The DUF551 domain-containing protein presents a mixed surface, where nonpolar and aromatic side chains lie among acidic and basic ones, across strands and loops. A binder has to cover the greasy parts while offering the charges and exposed backbone something in return for the water they lose. The binder here is an antibody Fv.

Target sequence: MRYTEYHAGKAVIKDKSLLSEAMEKLARYEDAEEKDRLGQWIPCSERLPEDNTDAIICFHNGEITEMRYLGNKIFQGIYKHTTKAIVAWMPLPEPYKEGEDE

Starting design: VH: EVQLLESGGGLVQPGGSLRLSCAASGFTFSDSYMSWVRQAPGKGLEWVSSIYWGDDETYYADSVKGRFTISRDNSKNTLYLQMNSLRAEDTAVYYCARVEFLDDFGLSFKFVWGQGTTVTVSS VL: QAVLTQPASLSASPGASASLTCTLRSGGYIAFKPVYWYQQKPGSPPQYLLRYLSDSSKQQGSGVPSRFSGSKDASANAGILLISGLQSEDEADYYCMIFPSGRLVFGGGTKLTVL

Here is the predicted structure of the unmutated complex.
């Protein structure tokens, strides 16, 4: 279900009575983005990393390593690999910040 | 038996040029991944450049990018390193190395090293 | 840029163990990178010892004794080469290496002395 429409290029709620449902959908979307950040496998057939970012990748045989995604379905190891060989990825963890509590 | 023999080293002034050669035998050269690795006197190993045959992929360390060019001639089974704008910091023994892949994914490999050729950049 | 730091020297007695560290000071997490180890004796090119990514993804070089092994200390962001049962022929320089984004980076090397 679509909860929004555009007025003057801005997204607005179609009807105020839909606001609760729209908030629940937004929460589910935000939860899914958080799970991506928490290191669940993402199939390369579903989506790819941003260009020029490092990711944890999985080869079709289950081997795991870090590689840079270059864009255009190409990952840079010691040589270049395609998504024929690399079937899934996940984002790297955020760097540790000195002085933060766990 | 894999054999790698470097040549073309010598004494050169700063700003000069030199071309290193590496004659290769004992493996299928046209399908190889080849590298140059150098070692300054009394110092550690430093990767210089690599070439992956078949995709025209070349890789360079930041310290040499724009000054050095790796290439190869499959008809002669020879790897080259053209070194331009040489600096005193480029003084080293230069090793030709074959990257031998131990898996199909480039996650496990080793260098098979040549004897090295010495480059000295001095006034 | 990735930087690998190794202690310049380490001494250990014959029969003891030596733990050679390779710390990734910048350029990401060692936990997700294969770490390669090389031994170099004076007057010779380096020789491959082993590769370590994890206990399920590691490889010993051909002819390298099992007393050489790899591990990691993730909290220190370091790869580790363990040499047990030290012998006089283990006296050498030891280098670690990684290949971030197709670029090969060596550590500065550790001179191991067996006394």
């Amino acid at each position: 279900m679509r909860y929004t429409e555009y007025h003057a290029g801005k997204a607005v709620i179609k009807d105020k009575s839909l606001l609760s449902e729209a908030m629940e959908k937004l929460a589910r979307y935000e939860d899914a983005e958080e799970k991506d950040r928490l290191g669940q496998w993402i199939p390369c057939s579903e989506r790819l990393p941003e260009d020029n970012t490092d990711a944890i990748i999985c080869f079709h045989n289950g081997e795991i390593t870090e590689m840079r995604y270059l864009g255009n379905k190409i990952f840079q190891g010691i040589y270049k690999h395609t998504t024929k060989a690399i079937v899934a990825w996940m984002p790297l963890p955020e760097p540790y910040k000195e002085g933060e509590d766990e | 038996e894999v054999q790698l023999l470097e040549s073309g080293g010598g004494l050169v002034q700063p700003g000069g040029s030199l071309r290193l050669s590496c004659a290769a035998s004992g493996f299928t050269f046209s399908d190889s991944y080849m590298s140059w690795v150098r070692q300054a006197p009394g110092k550690g190993l430093e990767w210089v450049s690599s070439i992956y045959w078949g995709d025209d992929e070349t890789y360079y360390a930041d310290s040499v990018k724009g000054r050095f060019t790796i290439s190869r001639d499959n008809s002669k089974n020879t790897l080259y390193l053209q070194m331009n704008s040489l600096r005193a910091e480029d003084t080293a023994v230069y090793y030709c190395a074959r990257v031998e892949f131990l898996d199909d994914f480039g996650l496990s490999f080793k260098f098979v090293w040549g004897q090295g050729t010495t480059v000295t950049v001095s006034s | 840029q990735a930087v690998l730091t190794q202690p310049a020297s380490l001494s250990a007695s014959p029969g003891a163990s030596a733990s050679l560290t390779c710390t990734l000071r910048s350029g990401g997490y060692i936990a997700f990178k294969p770490v390669y180890w090389y031994q170099q004796k004076p007057g010779s090119p380096p020789q491959y010892l082993l590769r370590y990514l994890s206990d399920s993804s590691k490889q010993q070089g051909s002819g390298v004794p099992s007393r050489f092994s790899g591990s990691k200390d993730a909290s220190a962001n370091a790869g580790i080469l363990l040499i047990s049962g030290l012998q006089s022929e283990d006296e050498a320089d030891y280098y670690c290496m990684i290949f971030p984004s197709g670029r090969l980076v060596f550590g500065g090397g550790t001179k191991l002395t067996v006394l």

All structures and binding effects described here are computed rather than measured, and may be mistaken. Heavy and light chain residues carry the prefixes H: and L:, while target residues have none. Numbering runs sequentially along each chain and follows no antibody scheme.

In the starting model, H:Tyr33, H:Phe101, H:Phe109, L:Phe99 and L:Leu104 gather around Ile78. H:Phe105 and H:Leu107 cover Phe59, and L:Phe32 lies against Ile56 while hydrogen bonding to Thr65 and Glu66. Salt bridges join H:Glu57 to Lys80 and L:Lys33 to Glu66. Each variant is built on and compared with the baseline, the best design up to that point.

Variant 1 combines H:Phe109Tyr in CDR-H3 with L:Phe99Tyr in CDR-L3, and computed binding goes down sharply. Both phenylalanines touch Ile78 in the baseline, but the variant cannot be placed reliably on the target. Burying hydroxyl groups beside a hydrocarbon side chain may be costly, although the two mutations cannot be judged separately.

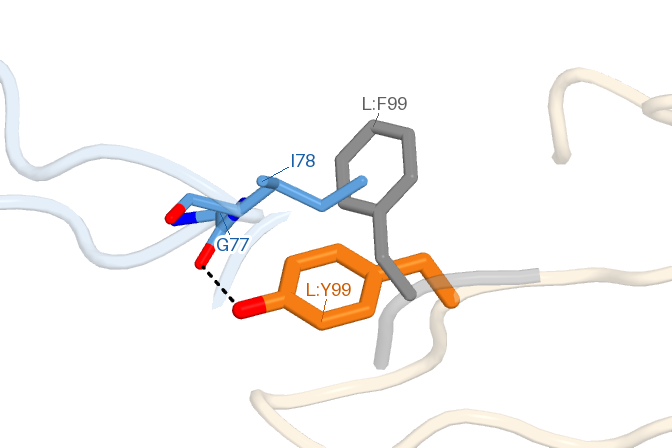
L:Phe99Tyr beside Gly77 and Ile78, with the old side chain gray, the new one orange and target residues blue. These views use one predicted model apiece and draw its polar contacts as dashes; the text goes by what most predictions agree on, which may be fewer bonds.

Variant 2 pairs H:Gly106Phe in CDR-H3 with L:Ser101Arg in CDR-L3, and the modelled interface improves. The glycine offers only a backbone hydrogen bond to Tyr79, whereas the phenylalanine rests against that residue and makes a backbone hydrogen bond to His81. The arginine keeps the serine's contact with Arg68, despite their like charges, and reaches the acidic Asp54. Nearby, H:Tyr52 gains contacts while H:Tyr33 and H:Asp104 lose hydrogen bonds. Aromatic packing, charge attraction or both may account for the gain. This variant becomes the baseline.

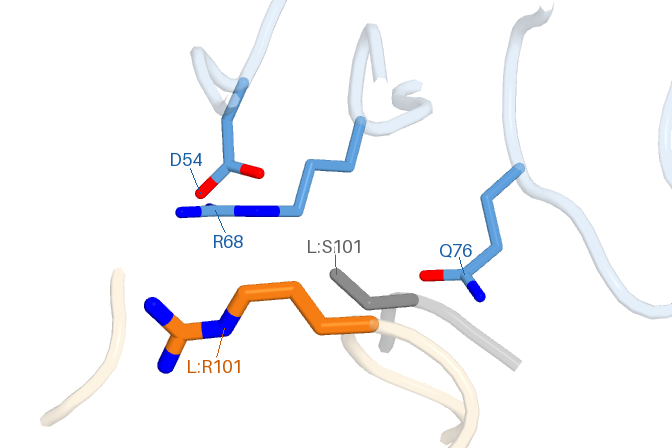
L:Ser101Arg with target residues Asp54, Arg68 and Gln76.

In variant 3, H:Glu100Leu and H:Phe101Tyr in CDR-H3, together with L:Phe99Tyr, are predicted to destabilize the complex severely. Position H:100 has no lasting contact in either form. L:Tyr99 retains the contacts with Gly77 and Ile78, but H:Tyr101 loses Ile78 and keeps only Tyr79, and H:Phe105 leaves Phe59. Added polarity around Ile78 is again a possible cause, and the baseline stands.

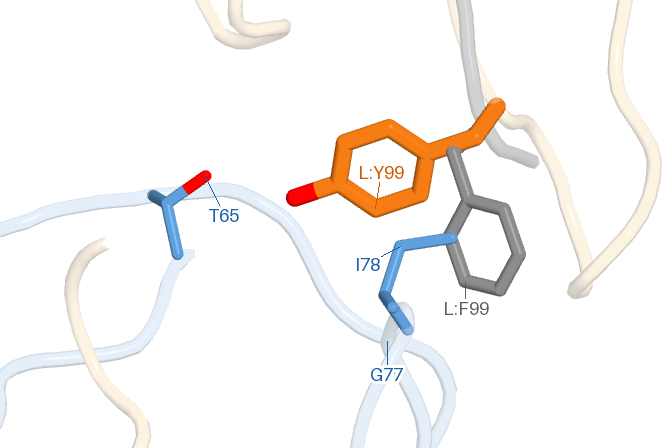
L:Phe99Tyr with target residues Gly77 and Ile78.

Variant 4 carries H:Trp53Asp in CDR-H2 with H:Leu107Lys and H:Phe109Val in CDR-H3, a set predicted to be very harmful. In the baseline the tryptophan meets Tyr79, the leucine Phe59 and Glu63, and the phenylalanine Ile78. No dependable bound arrangement emerges for the variant, plausibly because charged or smaller side chains replace so much nonpolar surface at once.

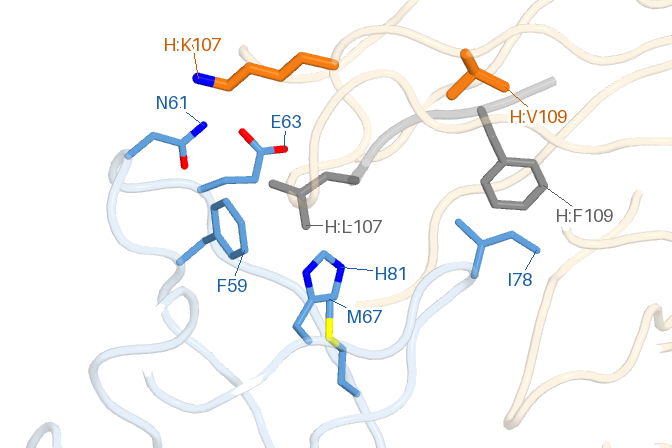
H:Leu107Lys and H:Phe109Val, overlaid on the baseline pose, near Phe59, Glu63 and Ile78.

With H:Tyr59Phe in CDR-H2, H:Phe109Glu, and L:Gly27Asp in CDR-L1, computed binding goes down steeply in variant 5. Its position on the target is uncertain, so only the old contacts offer clues. L:Gly27 has no regular partner, but H:Tyr59 hydrogen bonds to Gln76, which a phenylalanine ring cannot do. A carboxylate in place of the ring against Ile78 is probably a further liability.

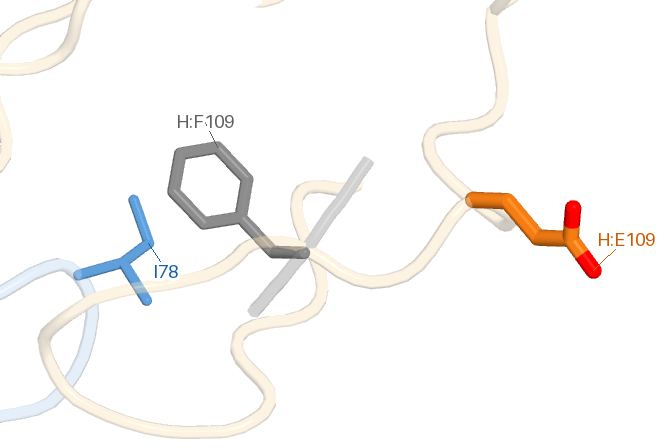
H:Phe109Glu, overlaid on the baseline pose, beside Ile78.

Variant 6 has the single mutation H:Asp31Thr in CDR-H1, which is predicted to impair binding. Neither side chain stays in touch with the target, so the contacts do not explain the loss. The aspartate is kept.

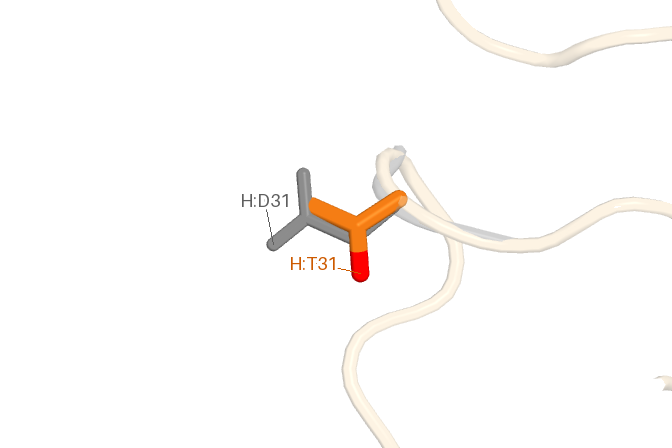
H:Asp31Thr, with no target residue near enough to be drawn.

Variant 7 introduces L:Pro100His in CDR-L3, and computed binding goes up. The proline has no persistent contact, and the histidine only grazes Asp54 and Glu66, while its neighbor L:Phe99 gains a contact with Gln76. Removing proline's backbone constraint may let the loop settle more comfortably, though such light contacts leave the cause open. The mutation joins the baseline.

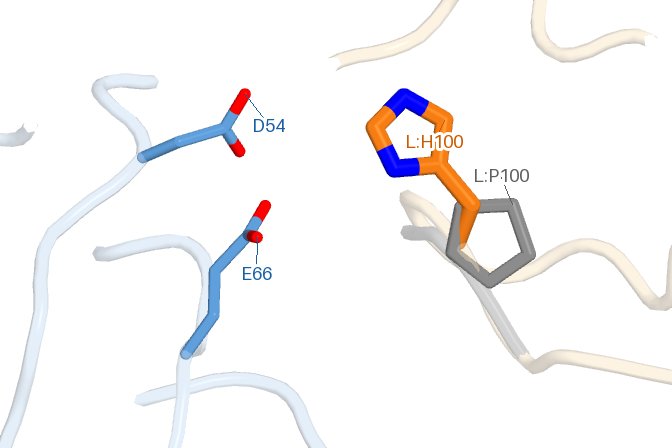
L:Pro100His with target residues Asp54 and Glu66.

Variant 8, L:Tyr29Trp in CDR-L1, leaves computed binding essentially unchanged. Both rings lie against Pro93 and Pro95 and hydrogen bond to the backbone of Pro93, but only the tyrosine also bonds to that of Glu94. Either aromatic donor appears to suit this proline-rich stretch. The baseline keeps its tyrosine.

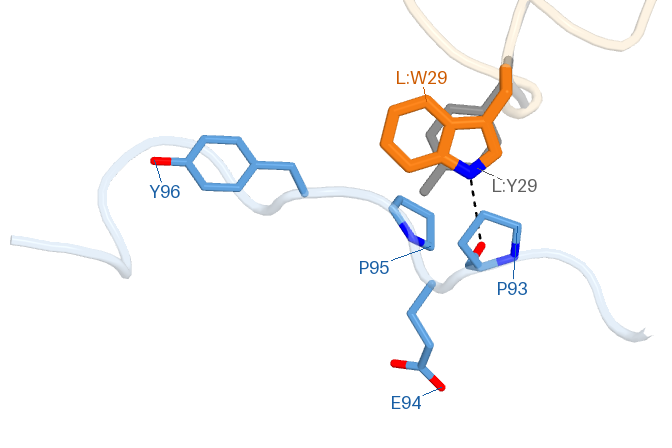
L:Tyr29Trp alongside Pro93, Glu94, Pro95 and Tyr96.

In variant 9, H:Phe106Ser, the modelled interface deteriorates. The packing against Tyr79 and the backbone hydrogen bond to His81 give way to glancing contacts with Phe59 and His81, and H:Phe105 parts from His60. Because the mutation is made alone, it suggests that the ring acquired in variant 2 contributes in its own right.

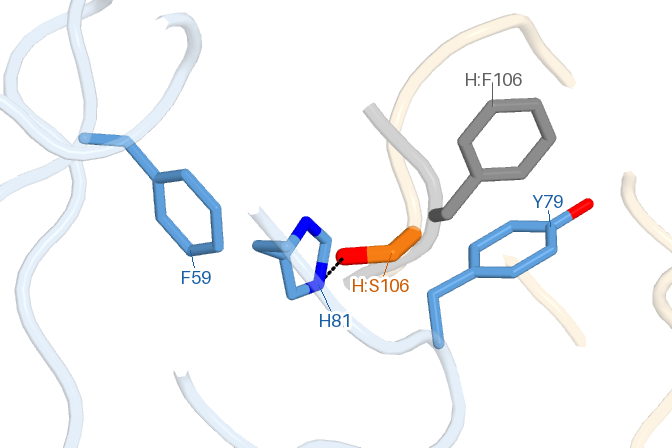
H:Phe106Ser among Phe59, Tyr79 and His81.

Variant 10 joins L:Lys33Asn in CDR-L1 to L:Leu53Gly in CDR-L2 and is predicted to destabilize the complex. The lysine's salt bridge with Glu66 becomes a hydrogen bond, and the leucine's faint contact with Ile64 and Thr65 disappears. L:His100 gains a hydrogen bond to Glu66, while L:Gly102 loses one to Gln76. Neutral donors may be a poor substitute for the charge pair, and glycine may also loosen its loop.

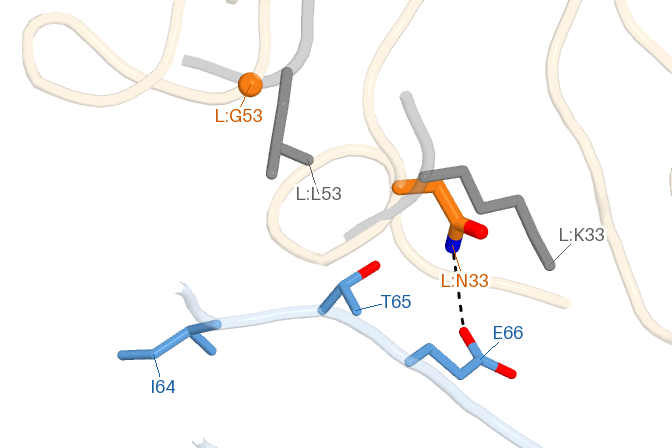
L:Lys33Asn and L:Leu53Gly with Ile64, Thr65 and Glu66.

Variant 11 brings together H:Tyr52Ala in CDR-H2, H:Phe106Tyr and L:Tyr29Ile, and computed binding goes down. The alanine gives up a hydrogen bond to the Gly77 backbone and a contact with Lys80. The isoleucine still touches Pro93, but loses Pro95 and the hydrogen bonds to the target backbone. Since H:Tyr106 reproduces the phenylalanine's contacts, the two removed tyrosines are the likelier causes.

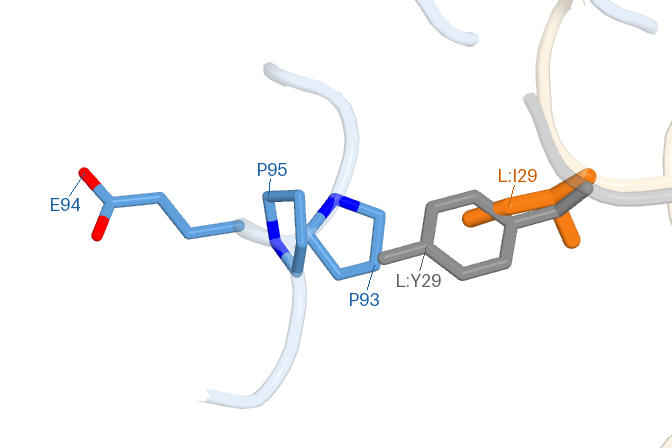
L:Tyr29Ile alongside Pro93, Glu94 and Pro95.

The adjacent CDR-L3 mutations of variant 12, L:Arg101Tyr and L:Gly102Ala, are together predicted to be harmful. In the current baseline the arginine forms a salt bridge with Asp54, and the glycine a backbone hydrogen bond with Gln76. Both vanish, although the tyrosine settles against Arg68 and Leu70. Extra packing and relief from the like charge of Arg68 apparently fail to repay these losses.

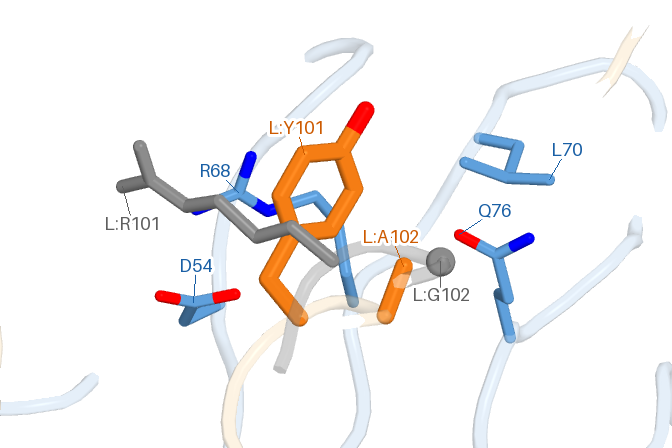
L:Arg101Tyr and L:Gly102Ala with Asp54, Arg68, Leu70 and Gln76.

Variant 13 alters each heavy chain CDR, through H:Tyr33Leu, H:Gly54Asp and H:Asp104Glu, and is predicted to stabilize the complex. The leucine touches Ile78 as the tyrosine does, and the other two positions have no regular target partner before or after. H:Tyr52 shifts from Gly77 and Lys80 to Ile78, packing against it and hydrogen bonding to its backbone. H:Trp53 gains contact with Tyr79, while H:Asp55 loses a salt bridge to Lys80. The smaller leucine may make room for this rearrangement, but no mutation can be credited alone. All three enter the baseline.

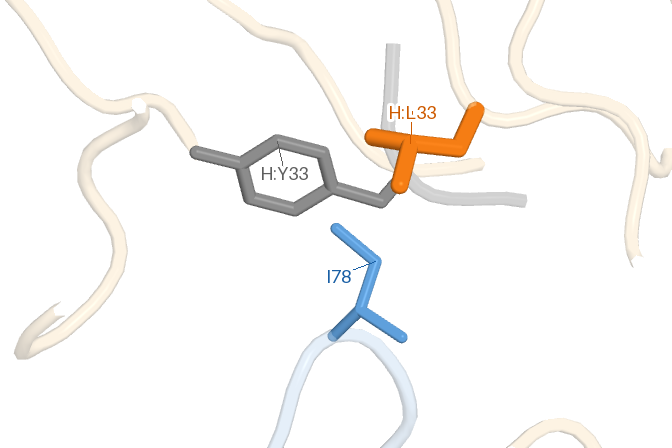
H:Tyr33Leu beside target residue Ile78.

Variant 14, H:Phe106Val, is predicted to impair binding greatly. The ring that lies against Tyr79 is removed, and the model no longer settles on a trustworthy complex. As with serine, a short side chain probably cannot replace that packing, and valine's branching next to the backbone may also distort the loop.

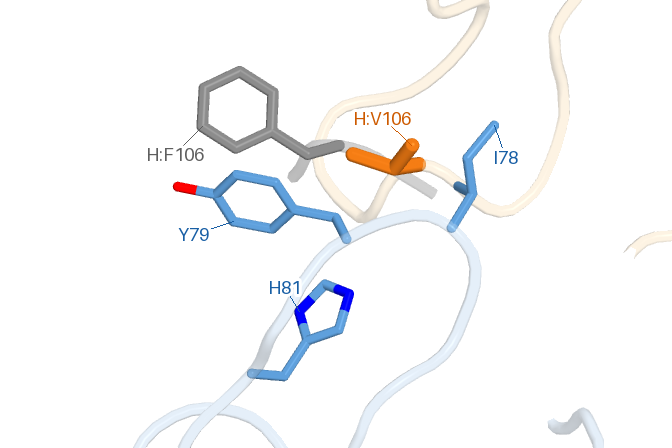
H:Phe106Val with Ile78, Tyr79 and His81.

Variant 15 carries L:Arg101Trp and L:Gly102Leu, and the modelled interface deteriorates drastically. The tryptophan spreads over Arg68, Leu70 and Gln76, and the leucine presses on Gln76, which the glycine only brushes. However, the Asp54 salt bridge is gone, along with the hydrogen bonds from H:Tyr59 to Gln76 and from L:Phe32 to Thr65. As in variant 12, bulk seems to displace more valuable polar interactions.

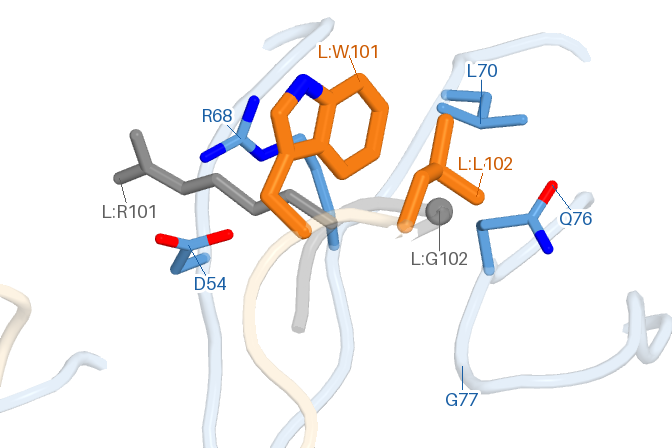
L:Arg101Trp and L:Gly102Leu with Asp54, Arg68, Leu70, Gln76 and Gly77.

The best design overall is variant 13, whose computed binding is far better than that of the start. It carries H:Tyr33Leu, H:Gly54Asp, H:Asp104Glu, H:Gly106Phe, L:Pro100His and L:Ser101Arg, and its interface is predicted with confidence.

Final design: VH: EVQLLESGGGLVQPGGSLRLSCAASGFTFSDSLMSWVRQAPGKGLEWVSSIYWDDDETYYADSVKGRFTISRDNSKNTLYLQMNSLRAEDTAVYYCARVEFLDEFFLSFKFVWGQGTTVTVSS VL: QAVLTQPASLSASPGASASLTCTLRSGGYIAFKPVYWYQQKPGSPPQYLLRYLSDSSKQQGSGVPSRFSGSKDASANAGILLISGLQSEDEADYYCMIFHRGRLVFGGGTKLTVL

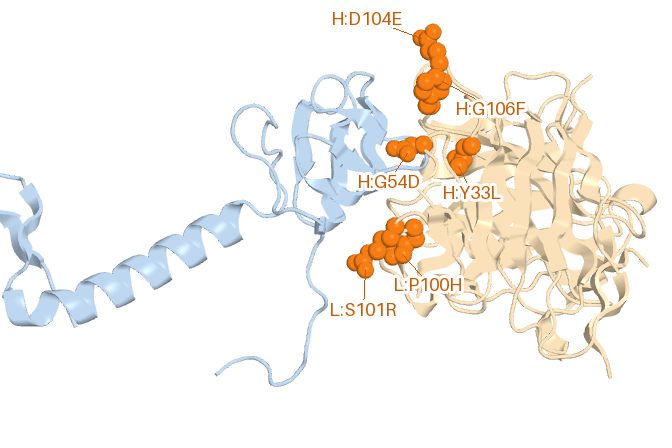
The whole final complex, with the target pale blue, the binder pale orange and side chains that differ from the start as orange spheres.

The predictions favor a binder that encloses Ile78 in nonpolar side chains, here H:Leu33, H:Phe101, H:Phe109 and L:Phe99, with H:Tyr52 bonding to its backbone. They favor an aromatic ring at H:106 against Tyr79, the preference best supported by single mutations. H:Phe105 and H:Leu107 extend the nonpolar cover to Phe59, and L:Phe32 holds the strand at Thr65 and Glu66. An aromatic hydrogen bond donor suits L:29 beside Pro93, and histidine fares better than proline at L:100.

Around this core, the favored design matches charges: L:Arg101 with Asp54, L:Lys33 with Glu66, the framework residue L:Arg51 with Glu63, and H:Glu57 with Lys80. The predictions argue against short side chains at H:106 and, for unexplained reasons, threonine at H:31. On the weaker evidence of combined mutations, they also discourage adding hydroxyls to the phenylalanines around Ile78, making H:109 small or charged, and trading the arginine and glycine at L:101 and L:102 for uncharged bulk.